Target, an IPT/TIG domain of human Plexin-B3: PVLLSLSPRWGPQAGGTQLTIRGQHLQTGGNTSAFVGGQPCPILEPVCPEAIVCRTRPQAAPGEAAVLVVFGHAQRTLLASPFRYT

Starting design, a 94-residue helical minibinder: SEEEDQAMLEKMLNRSMEKIIKAMRKRMGVSDDILREVRRKMRKAIKEERTVNAMFKAALNVLKEKGYDVEEAEEALDKIFDEALISAMKDMSQ

Folding the sequences together gives this model.
């Protein structure tokens, strides 16, 4: 699986942003989890082959937050472009 | 910029590597001699491929070469990698 982009790239520190993580081959059959800034980003709907949709949690500090997807036992991927809490 | 994004990614991976090495020593009892080789191989993977999966394969291959049970090593490293990555992400965001 490959992660390609993030939409939106920015959102409030209060959380609640519906974040679309776009990529390829994202349906791996495993247990998929997303993290933004090291916090869970609960996935809102079944993972599509090219998109994962999650909702951001609050973060006390502003700034860039890395995006990680764990595709279950075998694979995990960091997105090169971070999400920015404002 | 893409250059800034790649620099941040490399920094995240290097920080994660240090946490992974520490956990391998503490939780798996891996000797310092083996950890030195693991660090070398993971650092190469970071420089050449910049992916977490390349780092994982590098660490696992060293343990396999040193006689560790592959299934047990993979399971332990899986937990260590996830925890180390999440921790590094928190450090850099907070």
């Amino acid at each position: 699986p490959v992660l390609l982009s993030l939409s939106p790239r920015w959102g409030p520190q209060a959380g609640g942003t519906q974040l679309t993580i776009r990529g390829q081959h994202l349906q791996t059959g495993g247990n998929t989890s997303a993290f933004v800034g090291g916090q869970p980003c609960p996935i809102l709907e079944p993972v599509c082959p090219e998109a994962i949709v999650c909702r951001t949690r609050p973060q006390a500090a502003p700034g860039e937050a890395a995006v990680l997807v764990v595709f279950g036992h075998a694979q995990r991927t960091l997105l090169a472009s971070p999400f920015r809490y404002t | 910029s893409e250059e800034e994004d790649q620099a941040m990614l490399e920094k995240m991976l290097n920080r994660s590597m240090e946490k992974i090495i520490k956990a391998m020593r503490k939780r798996m009892g891996v000797s310092d001699d083996i950890l030195r080789e693991v660090r070398r191989k993971m650092r190469k993977a970071i420089k050449e491929e910049r992916t977490v999966n390349a780092m994982f394969k590098a660490a696992l291959n060293v343990l396999k070469e040193k006689g560790y049970d592959v299934e047990e090593a993979e399971e332990a490293l899986d937990k260590i990698f996830d925890e180390a990555l999440i921790s590094a992400m928190k450090d850099m965001s907070q």

The site is a patch of target strands and neighbouring loops. From binder helix 1, D5 hydrogen-bonds to target S81 and L9 rests against target L78. Binder V52 and N53 in helix 3, with D78, F81, D82 and L85 in helix 4, surround target R76. Further along helix 4, I86, M89 and K90 cover the area around target F35 and G38.

All structures and binding effects here are inferred by computation, not measured. Each step edits the binder and is compared with the parent, the best design so far.

Step 1 makes Y68M in a loop, with E74M and S93A in helix 4. Only S93 reaches the target, grazing the loops around G37, Q59 and E64. In this variant, predicted recognition of the target is about equal to the parent's. A93 settles against target G37, apparently too small a change to matter, and the edits are dropped.

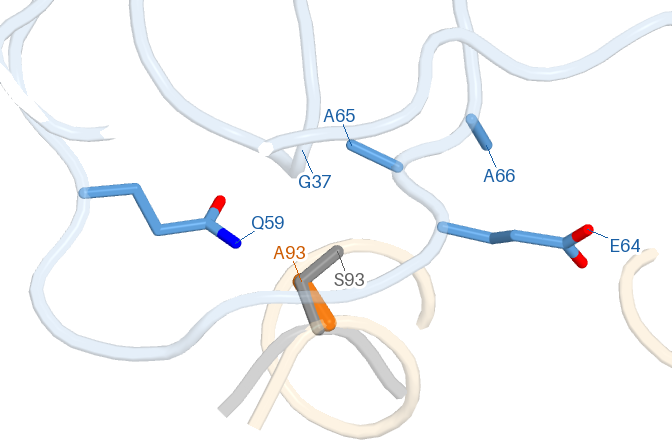
S93A near target G37, Q59 and E64, with the old side chain gray, the new one orange and target residues blue. Each close-up shows one of several predicted models, with close polar atoms joined by dashes; the text goes by what most predictions agree on, which may be fewer bonds.

Step 2 is M8Y in helix 1, where the methionine only brushes target E64. Prediction: M8Y in the binder strengthens binding to the target. Y8 lies against target E64, A66 and P82 and hydrogen-bonds to the backbone of E64 and A66. The rigid ring probably fills the space between these loops more firmly than a flexible methionine. This becomes the parent.

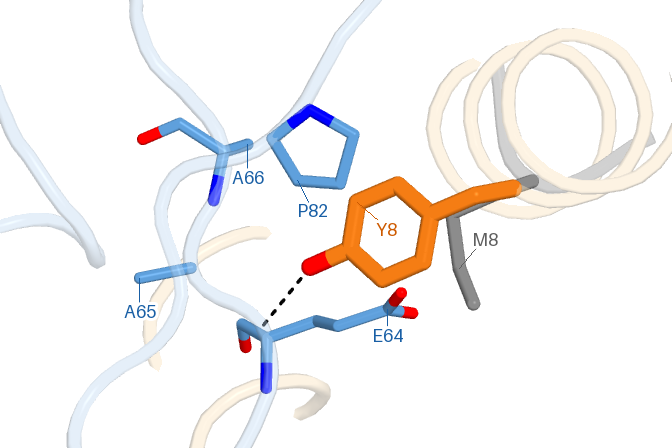
M8Y beside target E64, A65, A66 and P82.

Step 3 is K11E, a charge reversal at a helix 1 position with no lasting target contact. Put simply, K11E is expected to leave this binder sticking about as before. E11 finds no partner either, which likely explains the indifference. The parent stays.

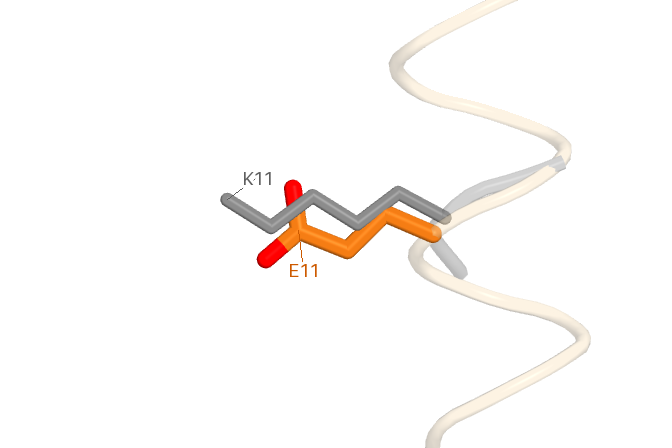
K11E, with no target residue close enough to draw.

Step 4 is Y8N, replacing the ring that spans target E64, A66 and P82. In the Y8N variant, modelled recognition is poorer than in the parent. N8 hydrogen-bonds to target E64 but loses the packing, suggesting that a small polar group cannot stand in for buried surface here. Y8 is kept.

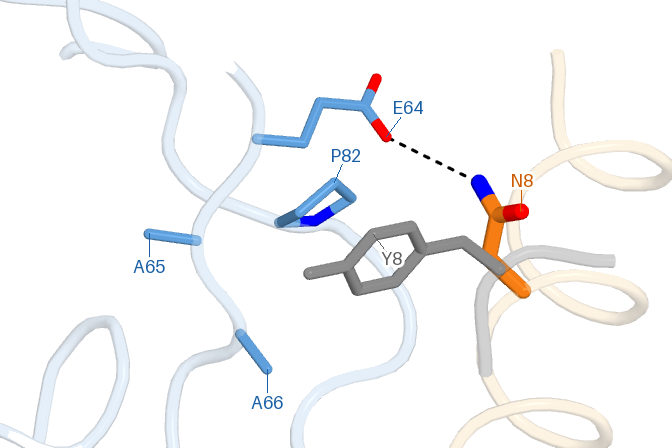
Y8N beside target E64, A66 and P82.

Step 5 combines L9M, N53Q and M92R. L9 touches target L78 and A80, N53 bonds to the target R76 backbone, and M92 in helix 4 skims target E64. As computed, these edits greatly weaken binding. M9 keeps the same partners, while Q53 and R92 bond to the target backbone at A74 and P62, respectively. Binder D5 loses its hold on target R9 and S81. That loss may contribute, but no single edit can be blamed, and none is kept.

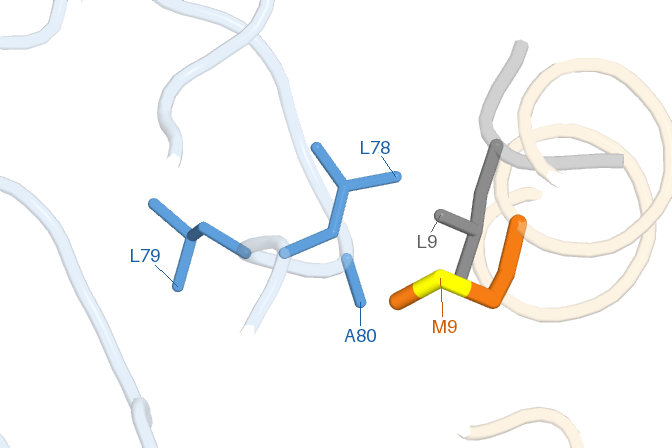
L9M beside target L78, L79 and A80.

Step 6 makes L9W, L85Y and K90L. On the target, L9 meets L78 and A80, L85 meets R76, and K90 meets G38. Put simply, the trio is predicted to make the binder stick far less tightly. The complex has no reliable arrangement from which to read contacts. Two large aromatics may crowd spaces that fit leucine. The parent stands.

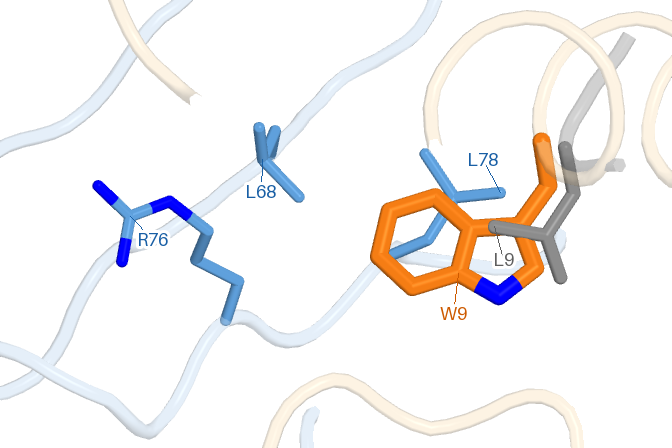
L9W with target L68, R76 and L78, the old binder laid onto the new pose.

Step 7 is Y8L, exchanging the tyrosine at target E64, A66 and P82 for a branched hydrocarbon. In the Y8L variant, computed recognition roughly matches the parent's. L8 lacks the backbone hydrogen bonds but still presses on target E64 and P82. Set beside Y8N, this suggests that a snug nonpolar fit matters more than those bonds. The parent retains Y8.

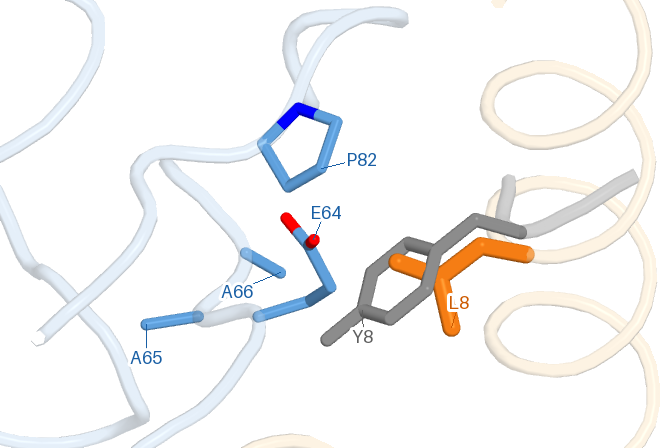
Y8L beside target E64, A66 and P82.

Step 8 is M89N in helix 4, where methionine nestles among target F35, G37, G38, A66 and L68. Prediction: M89N in the binder sharply weakens binding. N89 hydrogen-bonds to the backbone of target G37, G38 and A66, but no longer reaches F35 or L68. Binder D5 also loses target R9 and S81. Burying an amide means stripping away its water, and the new bonds probably cannot repay both that cost and the lost hydrophobic contact. M89 stays.

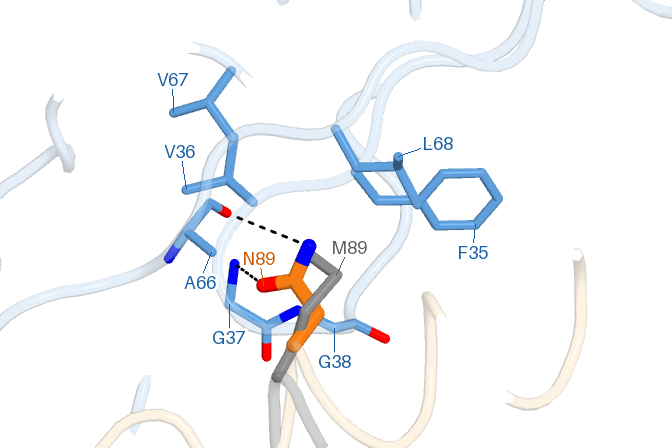
M89N among target F35, G37, G38, A66 and L68.

Step 9 makes K11E and R27E in helix 1, with E49H in helix 2. None of the old residues steadily touches the target. Put simply, the edits are expected to make the binder stick slightly more tightly. The new residues also stay clear, so contacts do not explain the gain. All three are carried forward.

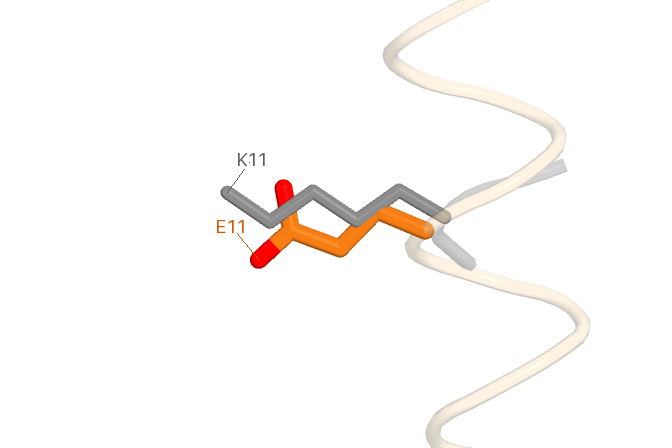
K11E, with no target residue within drawing range.

Step 10 makes D5L, Y8D and M12W in helix 1. D5 forms a salt bridge with target R9 and bonds to S81, Y8 covers target E64, A66 and P82, and M12 touches target A66 and L78. In this variant, predicted recognition is far poorer than in the parent. No dependable pose emerges. Losing the salt bridge, placing an acid near target E64 and adding bulk could each contribute. The edits are dropped.

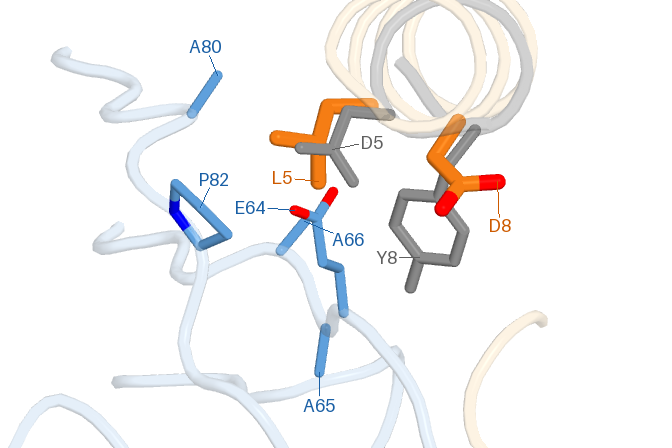
D5L and Y8D with target E64, A66, A80 and P82, the old binder laid onto the new pose.

Step 11 combines D5N, D82F and M89N. The two aspartates pair with target R9 and R76, respectively, and M89 sits by target F35 and L68. As modelled, these edits severely weaken binding. The binder's placement is uncertain. M89N was already costly alone, so the price of removing either acid cannot be separated out. The parent is unchanged.

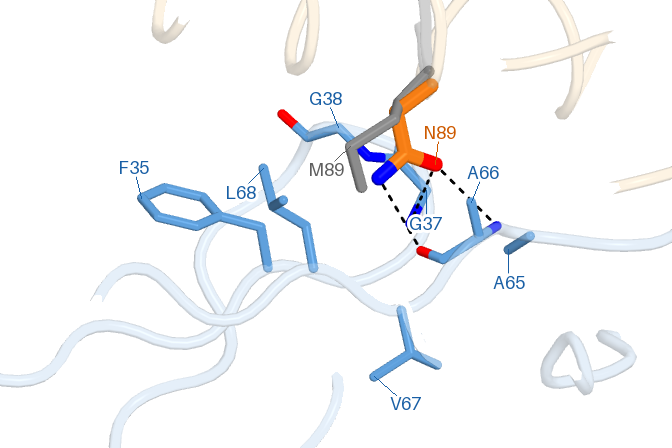
M89N with target F35, G37, G38, A66 and L68.

Step 12 joins V52W and N53E in helix 3 with M89N. V52 leans on target R76 and L78, N53 bonds to the target R76 backbone, and M89 covers the target's F35 patch. Put simply, the set is predicted to make the binder stick much less tightly. The pose is again unreliable. M89N may be enough to explain this, leaving the helix 3 edits unresolved. Nothing is kept.

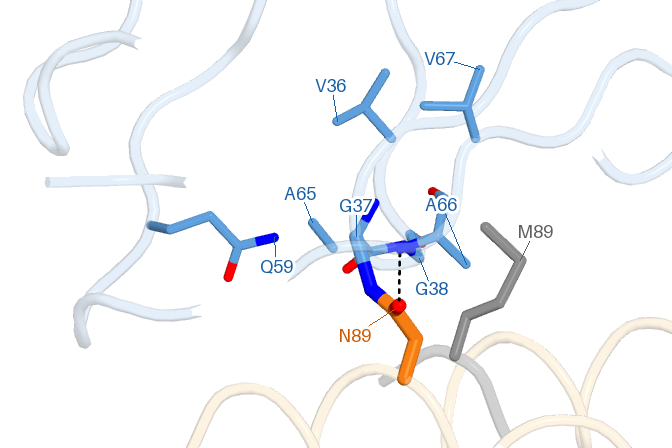
M89N with target G37, G38, Q59 and A66.

Step 13 makes N53D, E75K and S93A. N53 holds the target R76 backbone, E75 in helix 4 has no stable partner, and S93 grazes the loops near target G37. In this variant, computed recognition is on a level with the parent's. D53 loses the bond, K75 stays out of contact, and A93 rests on target G37. The bond from position 53 seems dispensable in this setting. The parent remains.

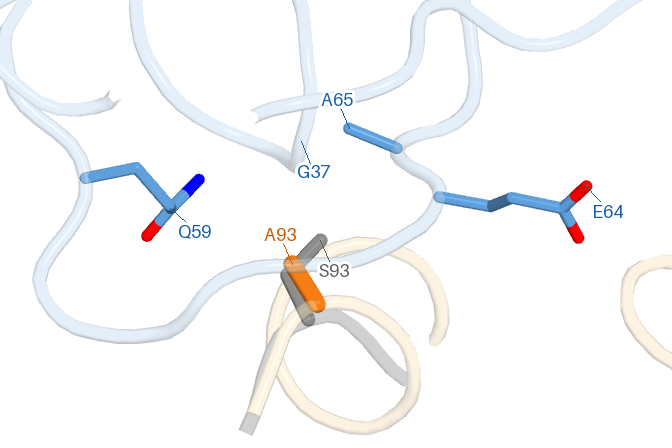
S93A near target G37, Q59, E64 and A65.

Step 14 makes Y8F, K90H and Q94I. Y8 bonds to the backbone of target E64 and A66, K90 lies on target G38, and the terminal Q94 brushes target A61. Prediction: these edits weaken binding to the target. F8 keeps the ring's packing without its hydrogen bonds, H90 only skims target G37 and G38, and I94 remains marginal. Since Y8L gives up the same bonds at no clear cost, the missing hydroxyl is unlikely to be the whole explanation. The set is dropped.

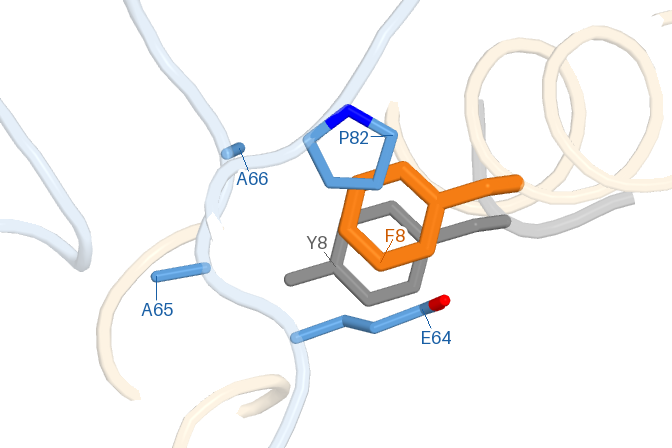
Y8F beside target E64, A66 and P82.

Step 15 combines D5L, V52L and F56Q. D5 engages target R9, S81 and P82, V52 touches target R76 and L78, and F56 in helix 3 scarcely reaches target R76. Put simply, the edits are expected to make the binder stick far less tightly. L5 retains only target P82 and L52 only target R76, to which Q56 now hydrogen-bonds. Binder L9 and M12 also leave target L78. Losing the polar anchor and uncovering that leucine may both matter. The parent stays.

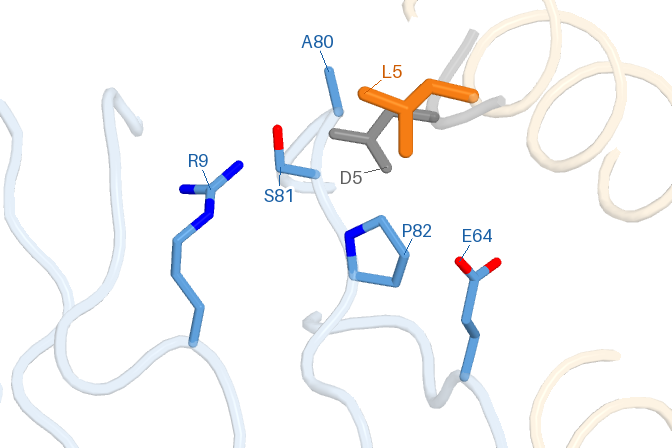
D5L near target R9, E64, S81 and P82.

Step 16 makes K57D in helix 3, with D91E and S93A in helix 4. K57 and D91 have no lasting target contact, and S93 lightly touches the loops near target G37. In this variant, predicted recognition is slightly improved over the parent. D57 and E91 remain off the interface and A93 still only grazes it, so the contacts offer no clear cause. This becomes the parent.

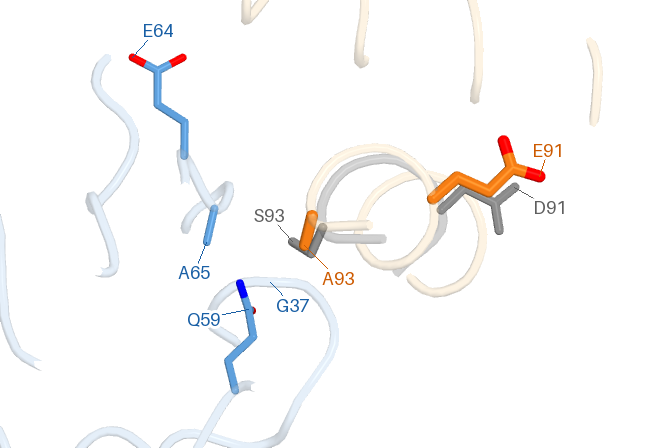
S93A and D91E with target G37, Q59, E64 and A65.

Step 17 makes E71K, A88V and A93S in helix 4. Only A93 reaches the target, faintly, around G37 and Q59. As computed, these edits leave binding essentially as is. S93 gains a backbone hydrogen bond with target Q59, while K71 and V88 make no steady contact. Binder Y8 loses its bond to target A66, so small gains and losses may cancel. The parent is retained.

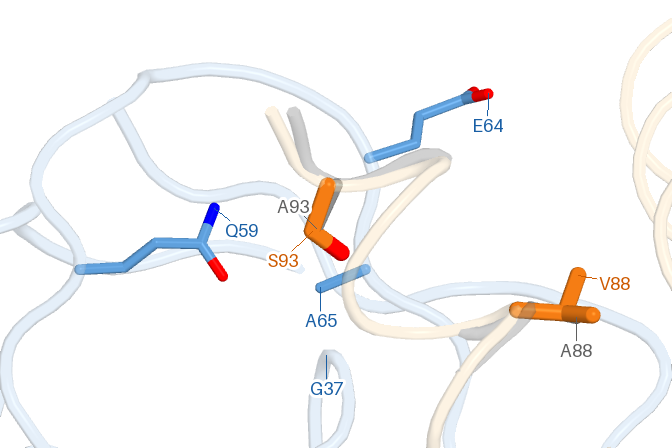
A93S and A88V with target G37, Q59, E64 and A65.

Step 18 combines Y8H, N53W and Q94F. Y8 spans target E64, A66 and P82, N53 bonds to the target R76 backbone, and Q94 skims target A61. Put simply, the trio is predicted to make the binder stick much less tightly. The modelled placement is too uncertain to give contacts. A more polar ring at position 8 or a bulky one at 53 could be responsible. None is carried forward.

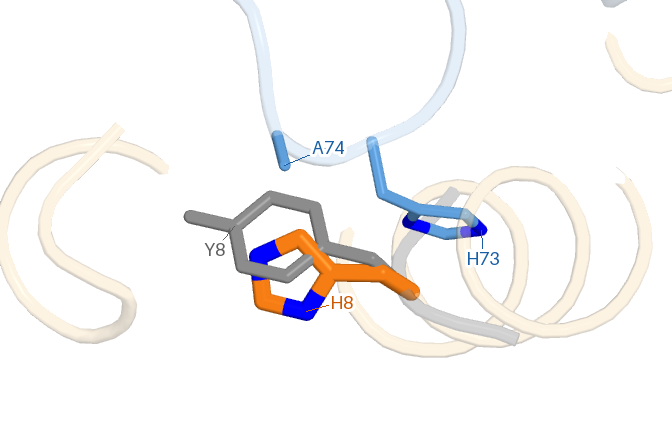
Y8H with target H73 and A74, the old binder laid onto the new pose.

Step 19 is T51S, in the loop before helix 3, where threonine has no steady target partner. In the T51S variant, modelled recognition is about the same as the parent's. S51 is likewise out of contact, so the lost methyl group probably matters little. T51 stays.

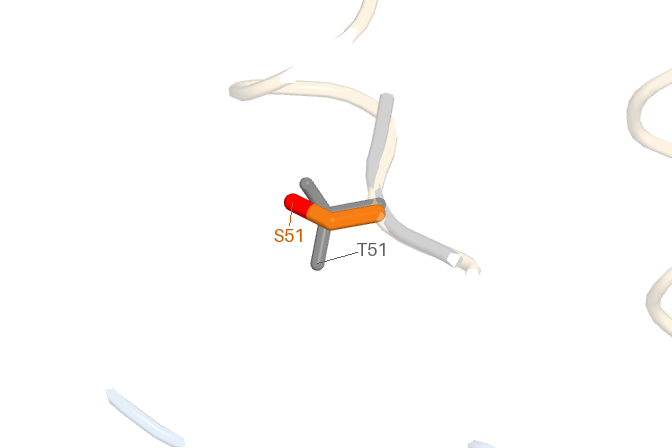
T51S, with no target residue near enough to show.

The best design overall is the parent from step 16, carrying M8Y, K11E, R27E, E49H, K57D, D91E and S93A. It is predicted to bind far better than the start, and its interface is modelled with confidence.

Final sequence: SEEEDQAYLEEMLNRSMEKIIKAMRKEMGVSDDILREVRRKMRKAIKEHRTVNAMFDAALNVLKEKGYDVEEAEEALDKIFDEALISAMKEMAQ

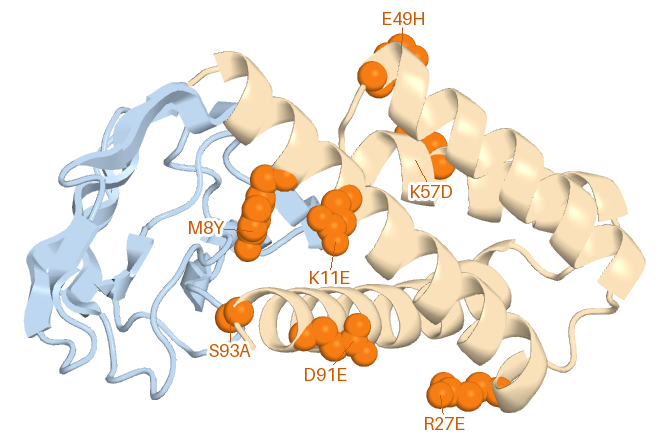
The whole final complex, with the target pale blue, the binder pale orange and side chains that differ from the start as orange spheres.

For this target, the predictions favor well-fitted hydrophobic side chains supported by acids facing its arginines. The clearest evidence is at binder positions 8 and 89. Position 8 suits tyrosine, or about equally leucine, against target E64 and P82. Position 89 suits methionine, long and nonpolar enough to reach target F35 and L68. Asparagine lowers predicted binding at both, despite its hydrogen bonds.

The remaining preferences rest on modelled contacts and combined edits. They favor aspartate at binder position 5 for target R9 and S81, and moderately sized hydrophobic residues at 9, 12 and 52 over target L78. Around target R76, binder D78 and D82 supply charge, F81 and L85 supply packing, and N53 adds a seemingly optional hydrogen bond. Binder I86 and K90 cover target G38. Edits outside these contacts bring slight predicted gains at most. The changes to avoid are small polar residues at the two packing positions, and combinations that remove the interface acids or push large aromatics into spaces already filled.